# Side-chain changes in a minibinder against a bacterial plasmid stabilization protein

The target was a bacterial plasmid stabilization protein. Its binding site spanned several strands bearing hydrophobic side chains, with acidic loops and a positively charged stretch of helix beside them.

Target sequence: MTQKYEMRSLVLTPKFKRAFRKFVKRNAVLQKRIEDTLQQMEADVFAPNLGTHKLSGKLDGLQSCSCGYDCRIVFSIEQDTESDDEVIVLLDIGTHDEVY

The starting binder was a helical protein of 94 residues: DKEKEARILYRKLLVRSYRFFQAYKKLVKSKGDKKEILKEIAKAKEGLKALEEVKEKLEKAFDELDEDTKKEYKELLEEVTKATKKLREIEKEN

The predicted pose of the binder on its target:
């Protein structure tokens, strides 16, 4: 039985945007890698290579995925109350120590 | 857990604000006839109403948010207020 994978819109929070700029600084290669990761999240946030997993403790209800070595994106998946669509809310990005 | 509930409301507000801004930006760029412009105005107003419903709930729990999130909320509201004002101006012109 074949099932289409779900594409989801990304919502970038102000915190995520600031963290992204701080994390990439002037590193164009890193910026491109992260942008490619965001495109993969839109296509299938649960693709195995992203390593998406649920968080616990104070971050319960949130998830994270990998954007490369010591690069983590913290997000939530939210229902759009006016449609059946799900939306990915990007909350933070950084190293393991910076986001956890 | 009051903090967790407030964070959930904030995330819902972010999604509804995103939908409102999508409709608003489409309206601002609209070059169609007046019938199409009126349709886009209605869509933006629907998005604004949905946003405001969550905003009212979140304001009751505002003190439960951390300081960074409180600052983000205030910045978001400034942008919503600017867009709402422009929406009203467009509405009056049509």
């Amino acid at each position: 039985m074949t099932q289409k994978y779900e594409m989801r819109s990304l919502v970038l929070t102000p915190k995520f945007k600031r963290a992204f700029r701080k994390f990439v600084k002037r590193n164009a290669v890193l910026q491109k890698r992260i942008e490619d990761t965001l495109q993969q999240m839109e296509a299938d946030v649960f693709a195995p290579n992203l390593g998406t997993h649920k968080l616990s403790g104070k971050l319960d209800g949130l998830q994270s995925c990998s954007c490369g070595y010591d690069c983590r994106i913290v997000f939530s998946i939210e229902q759009d109350t006016e449609s059946d669509d799900e939306v990915i809310v990007l909350l933070d990005i950084g190293t393991h120590d910076e986001v956890y | 857990d009051k903090e967790k509930e407030a964070r959930i409301l904030y995330r819902k507000l972010l999604v509804r604000s995103y939908r409102f801004f999508q409709a608003y930006k489409k309206l601002v760029k609209s070059k169609g006839d007046k019938k199409e412009i009126l349709k886009e105005i209605a869509k933006a107003k629907e998005g604004l109403k949905a946003l405001e419903e969550v905003k009212e709930k979140l304001e009751k729990a505002f003190d439960e948010l951390d300081e960074d999130t409180k600052k983000e909320y205030k910045e978001l509201l400034e942008e919503v207020t600017k867009a709402t004002k422009k929406l009203r101006e467009i509405e009056k012109e049509n």

Binder helix 1 lay across the target's strands and loops, while helix 3 reached P14 and R18 on the target's helix. All structures and binding outcomes described here were computed, and none was measured. Each round changed the best design so far, called the baseline, and was compared with it.

## Round 1: V15M and E75A

Grafting V15M and E75A onto the starting design loosened its predicted grip. Binder V15, in helix 1, had rested against target E78 and V87, whereas E75, in helix 3, had no steady partner. The variant could not be placed reliably on the target, so the contacts offered no explanation. Both changes were dropped.

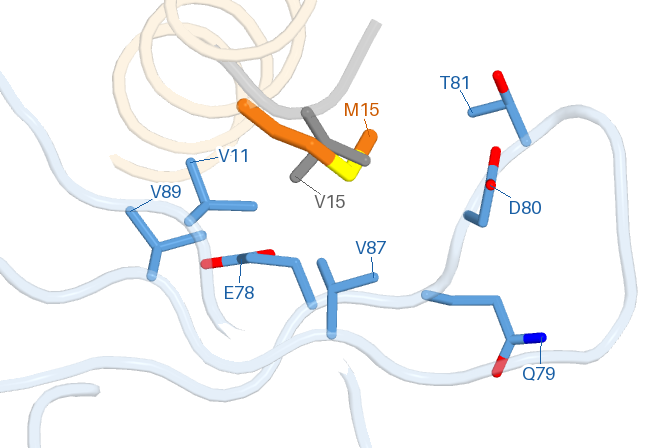
V15M is shown near target E78, D80 and V87, with the old side chain gray, the new one orange and target residues blue. In every panel, a dashed line is a polar contact in that particular model; the text goes by what most predictions agree on, which may be fewer bonds.

## Round 2: R88E

Applied to this binder, R88E was predicted to be neutral for binding. Neither side chain at this helix 3 position engaged the target, which probably explained why reversing the charge mattered little. The baseline stood.

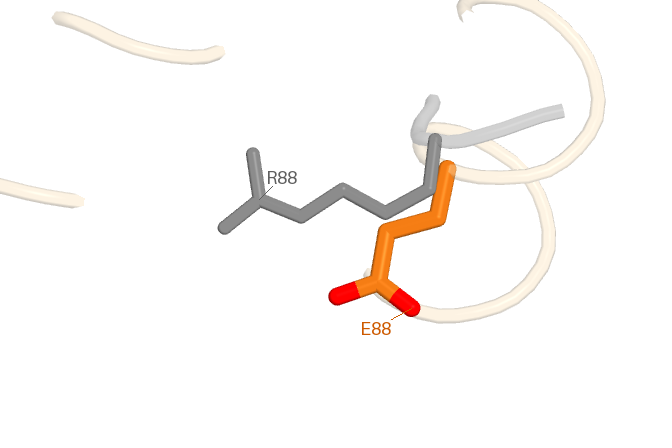
R88E is shown with no target residue close enough to draw.

## Round 3: A23H

Engineered into the baseline, A23H tightened predicted binding. Alanine at this helix 1 position had made no steady contact. Histidine lay against target E82 and hydrogen-bonded to it, suggesting that a longer, polar side chain could extend the interface along the acidic loop. The change was kept.

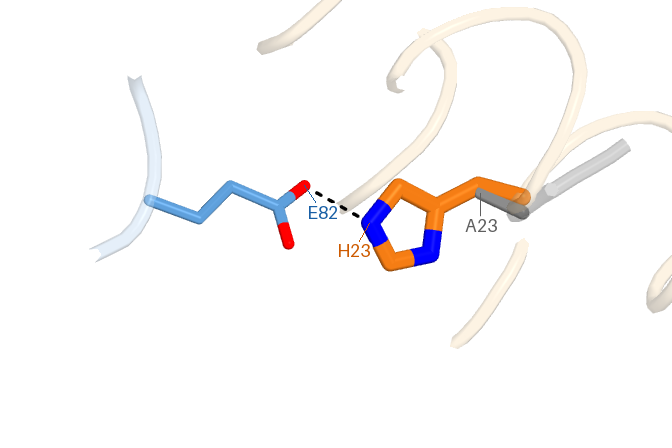
A23H is shown beside target E82.

## Round 4: L14Q

Grafting L14Q onto the baseline weakened its modelled hold. Leucine and glutamine at this helix 1 position both only grazed target V11, T13 and V89, so the contacts did not explain the loss. Leucine stayed.

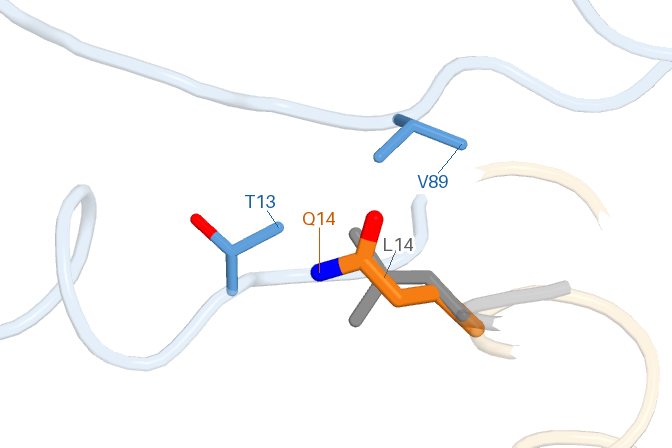
L14Q is shown near target T13 and V89.

## Round 5: R16Y, R19L and E75Y

Together, R16Y, R19L and E75Y were predicted to be highly detrimental to binding. In helix 1, R16 had leaned on target T81, while R19 had formed a salt bridge with target D80 and touched E82. Binder E75 had lacked a steady contact.

No reliable arrangement of the complex emerged, and the set was discarded. Removing positive charge beside an acidic loop was a plausible cause, although no single change could be blamed.

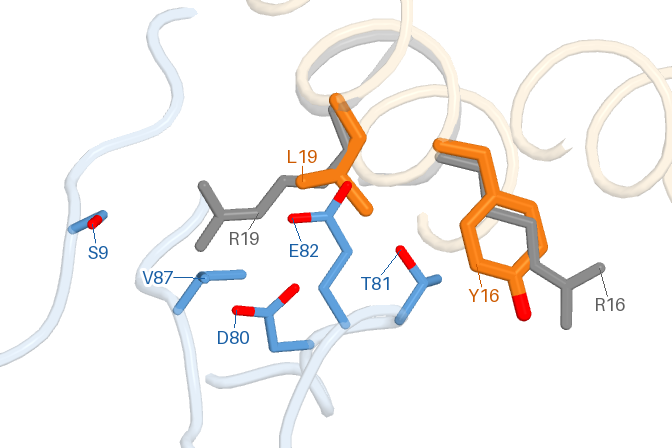
R19L and R16Y are shown near target D80, T81 and E82, with the variant laid onto the earlier design's pose.

## Round 6: K4R, L14Y and R19K

Built into the baseline, K4R, L14Y and R19K greatly loosened computed binding. Binder K4 and R19 had formed salt bridges with target D60 and D80, respectively, and L14 had sat lightly against the target. Since the charges were conserved, altered shape or the bulk of tyrosine may have mattered, but the variant's placement was too uncertain to tell. None of the changes was kept.

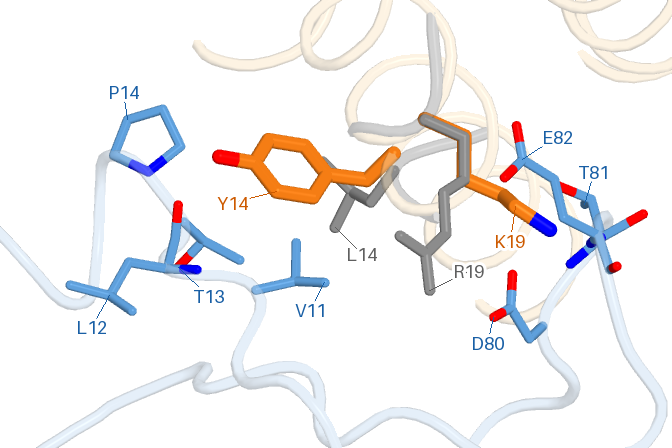
R19K and L14Y are shown near target V11, T13, D80 and E82, with the variant laid onto the earlier design's pose.

## Round 7: E46K and E91D

Adding E46K and E91D left the predicted grip essentially unchanged. These positions, in binder helices 2 and 3, had no steady target partners before or after. The baseline was retained.

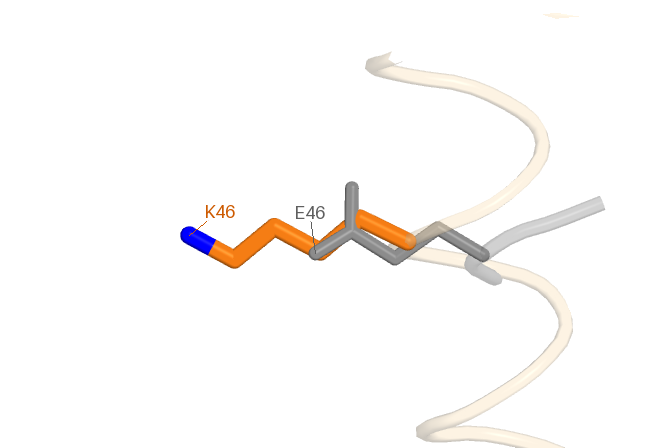
E46K is shown with no target residue near enough to draw.

## Round 8: R7L, R19H and H23R

Applied together, R7L, R19H and H23R were predicted to be neutral. Binder position 7 lost a glancing contact with target K58, and position 23 lost its hold on target E82. Histidine at 19 gave up the salt bridge and merely brushed target D80, S83 and V87.

Meanwhile, binder K4 settled against target D60, and binder Y18 gained a hydrogen bond to target S9. These gains may have offset the losses. The variant was not adopted.

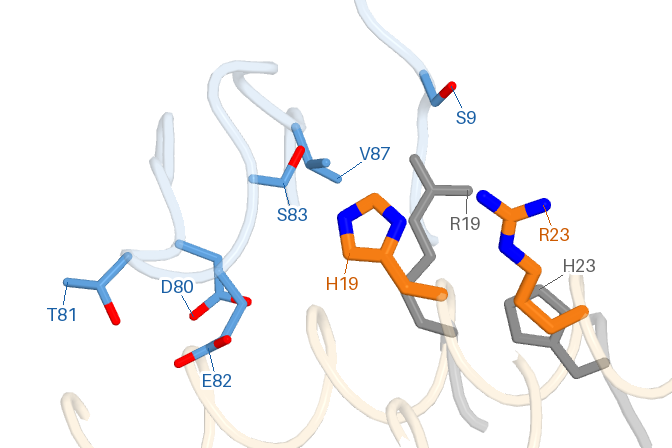
R19H and H23R are shown near target D80, E82, S83 and V87.

## Round 9: S17A and A44N

Engineered into the baseline, S17A and A44N preserved modelled binding. Neither position, in helices 1 and 2 respectively, engaged the target with its old or new side chain. The baseline stood.

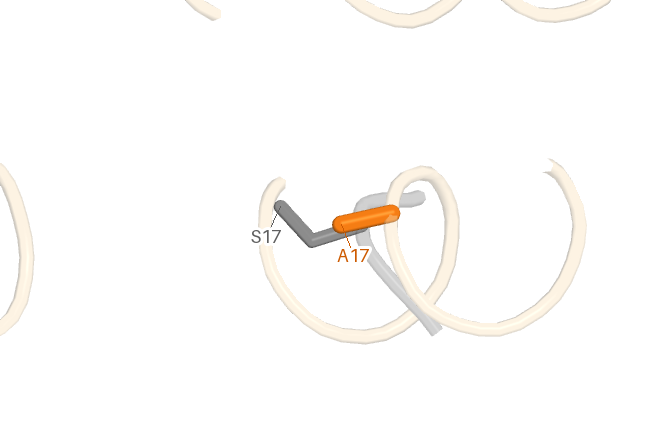
S17A is shown with no target residue in drawing range.

## Round 10: R19E

Grafting R19E onto the baseline sharply loosened its predicted grip. Arginine had paired with target D80 and rested against E82, whereas the glutamate variant had no dependable placement. The reversal probably replaced attraction to the acidic loop with repulsion. Unlike R88E, it altered a charge within the interface, and it was rejected.

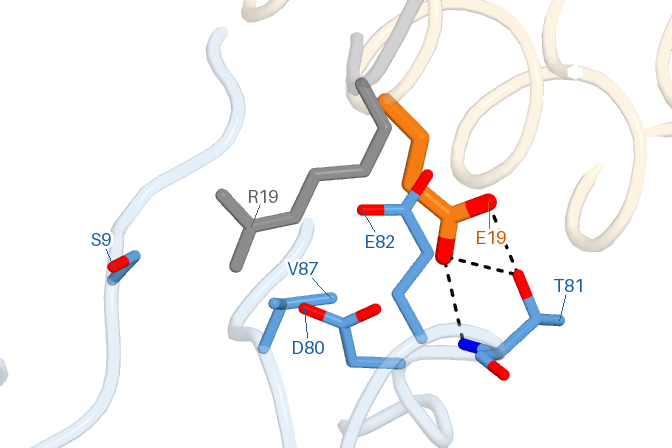
R19E is shown near target D80, T81 and E82.

## Round 11: V15M and E72D

In combination, V15M and E72D were predicted to be neutral for binding. Methionine kept valine's contact with target V87 but exchanged E78 for D80. In helix 3, aspartate kept the salt bridge to target R18, lost a hydrogen bond to the backbone of target K15 and met target P14. The changes could each have been neutral or could have cancelled, and neither was carried forward.

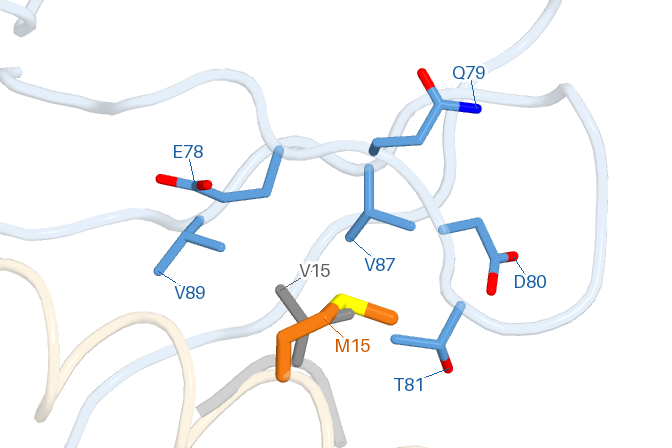
V15M is shown near target E78, D80 and V87.

## Round 12: Y18W and D68E

Built into the baseline, Y18W and D68E greatly tightened predicted binding. In helix 1, tyrosine had lain against target V11, while the broader tryptophan ring covered S9 and V87 as well. In helix 3, D68 had lacked a steady partner, but the longer glutamate reached target K15 and formed a salt bridge with target R18. Binder R19 also gained a salt bridge to target E82.

Both wider hydrophobic coverage and added charge pairing could have contributed. The pair entered the baseline.

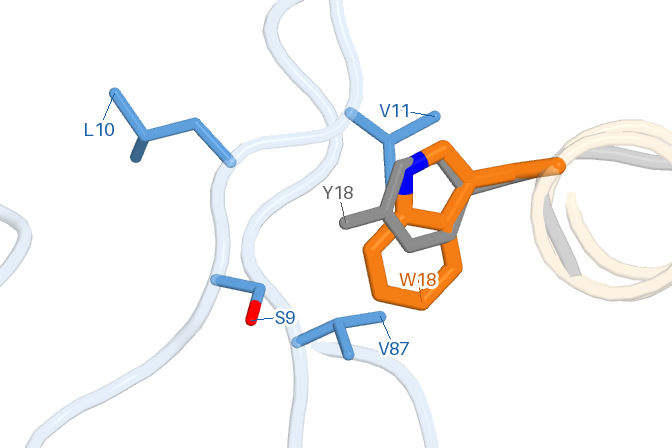
Y18W is shown near target S9, V11 and V87.

## Round 13: L14Q, S17A and E72D

Grafting L14Q, S17A and E72D onto this baseline greatly improved its modelled grip. Glutamine rested against target T13, which leucine had only skimmed, and position 17 remained out of contact. Aspartate kept glutamate's contacts with target P14 and R18 but lost the hydrogen bond to the K15 backbone. Binder E68 now also nestled against target R18.

All three changes were kept. L14Q had been unfavorable alone and the others had appeared in neutral pairs, so the gain probably depended on their combination or on the newly introduced W18 and E68.

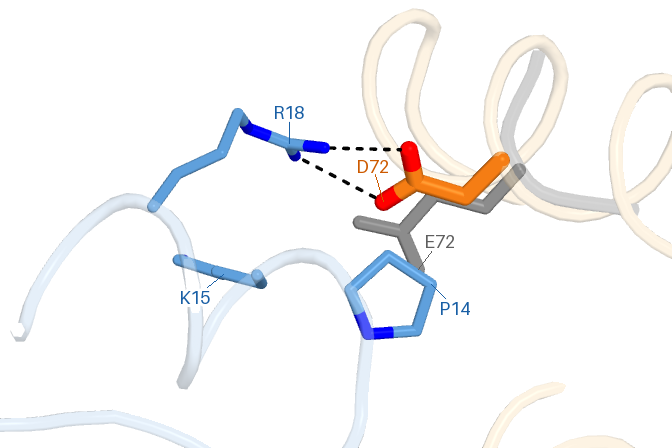
E72D is shown near target P14, K15 and R18.

## Round 14: Q14M, G47A and E59D

Applied to this binder, Q14M, G47A and E59D were predicted to be beneficial. Methionine retained the contact with target T13 and added P14, whose nonpolar ring plausibly suited a flexible, hydrophobic partner. In helix 2, A47 gained a faint contact with target E82, while position 59 still made none. The set was carried forward, with the individual contributions unresolved.

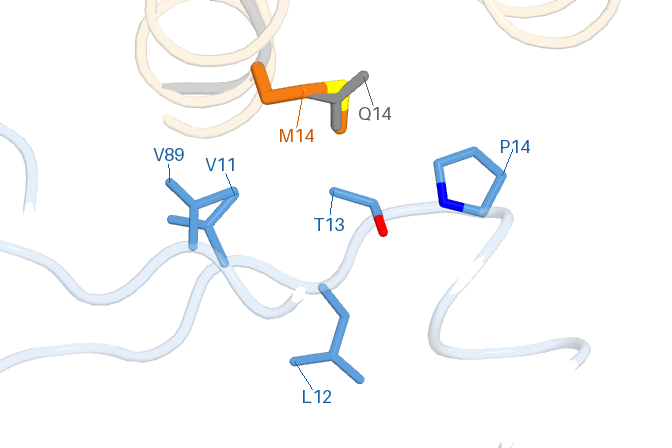
Q14M is shown near target V11, T13 and P14.

## Round 15: W18F, H23L and D72T

Engineered into the baseline, W18F, H23L and D72T severely weakened computed binding. Phenylalanine kept target S9 and V11 but lost V87, and leucine lost histidine's hydrogen bond and contact with target E82. Uncharged threonine still met target P14 but could not form the salt bridge to R18.

Other binder residues were affected too: M14 shifted from target P14 to V11, R19 lost its salt bridge to target E82, and E68 sat less snugly against target R18. The damage may therefore have been cumulative, and the set was discarded.

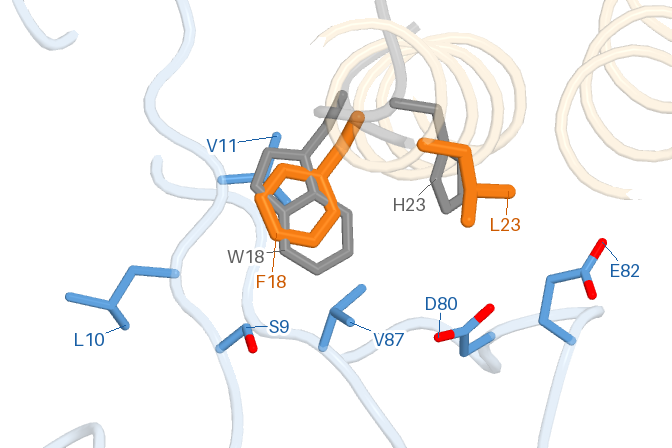
W18F and H23L are shown near target S9, V11, E82 and V87.

## Round 16: E68D

Introducing E68D left the predicted grip about the same. Glutamate had formed salt bridges with target K15 and R18, whereas aspartate scarcely reached R18, so the contacts alone would have suggested a loss. The result hinted that tryptophan had mattered more in round 12, though the background had since changed. E68 stayed.

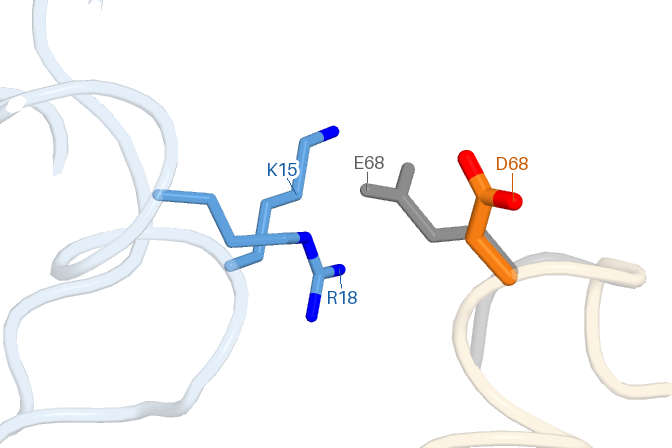
E68D is shown near target K15 and R18.

## Round 17: D72E

On its own, D72E was predicted to be detrimental to binding. Both acids touched target P14 and paired with R18, but with glutamate present, binder M14 lost its contact with target P14. The shorter acid may have allowed a closer fit around the proline in this background. D72 was retained.

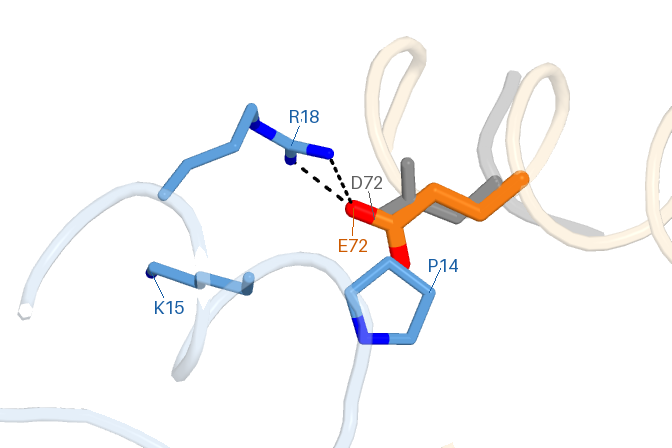
D72E is shown near target P14, K15 and R18.

## Round 18: R16S and D72W

Built into the baseline, R16S and D72W loosened modelled binding. Serine only grazed target T81, where arginine had rested. Tryptophan kept the contact with target P14 but forfeited the salt bridge to R18. Binder E68 also lost its close fit against target R18, although binder R11 gained one against target E78. Either change could have caused the decline, and both were dropped.

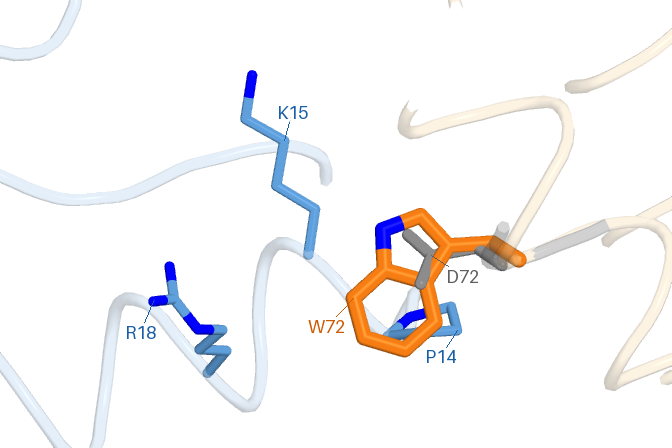
D72W is shown near target P14, K15 and R18.

## Round 19: R7K and R11K

Grafting R7K and R11K onto the baseline greatly loosened its predicted grip. In helix 1, R7 had hydrogen-bonded to the backbone of target K58, while lysine found no steady partner. Binder R11 had lain against target L62, S76 and L91, with a hydrogen bond to S76 and a salt bridge to E78. Lysine kept only L62 and paired with target D92 instead.

Charge was conserved, so arginine's reach and its flat, hydrogen-bonding guanidinium group probably mattered at one or both positions. The arginines stayed.

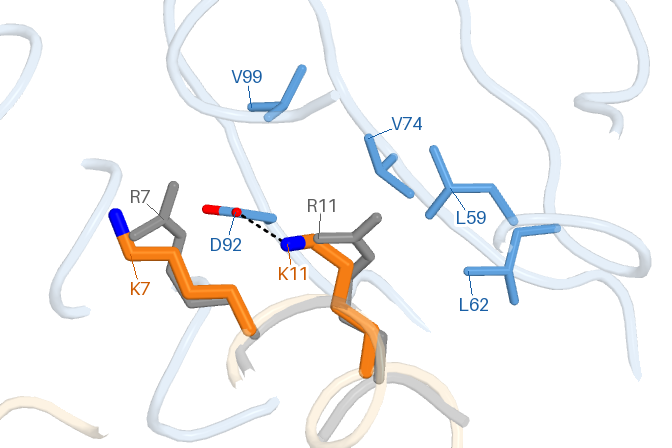
R11K and R7K are shown near target L59, L62 and D92, with the old binder laid onto the new pose.

## The resulting design

The best design was the one from round 14: DKEKEARILYRKLMVRAWRFFQHYKKLVKSKGDKKEILKEIAKAKEALKALEEVKEKLDKAFDELDEETKKDYKELLEEVTKATKKLREIEKEN

It differed from the start by L14M, S17A, Y18W, A23H, G47A, E59D, D68E and E72D. Its predicted binding was far better, and its interface was modelled with confidence.

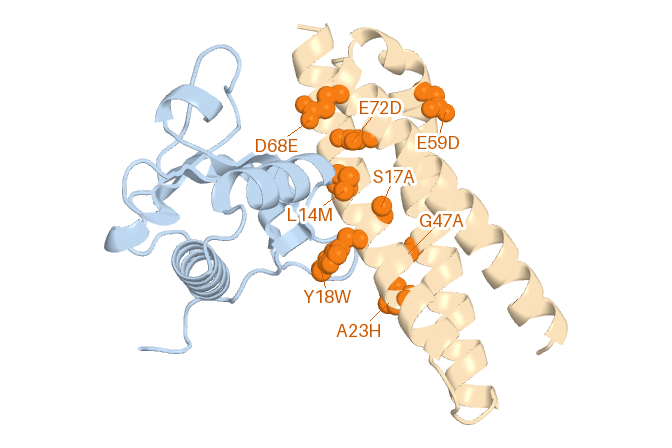
The whole complex is shown with the target pale blue, the binder pale orange and the side chains that differ from the start as orange spheres.

## What this target wants from a binder

Over the target's strands and nearby P14, the predictions favored nonpolar side chains on helix 1. Binder W18 offered a broad ring to target S9, V11 and V87, binder V15 sat against target E78 and V87, and flexible M14 reached target T13 and P14.

Around that center, they favored complementary charges and hydrogen bonds. Binder K4 paired with target D60, while R7 engaged the backbone of target K58 and R11 engaged target S76 and E78. Binder R16, R19 and H23 lined the target's acidic loop from D80 to E82. Opposite target P14 and R18, a short acid was preferred at binder position 72, whereas either acid served at 68.

The predictions argued most directly against an acid at binder position 19. Grouped changes also cautioned against replacing R7 and R11 with lysines, removing the arginines at 16 and 19, or shrinking W18 while giving up H23 and the charge at 72. Rounds confined to positions outside the interface made little predicted difference.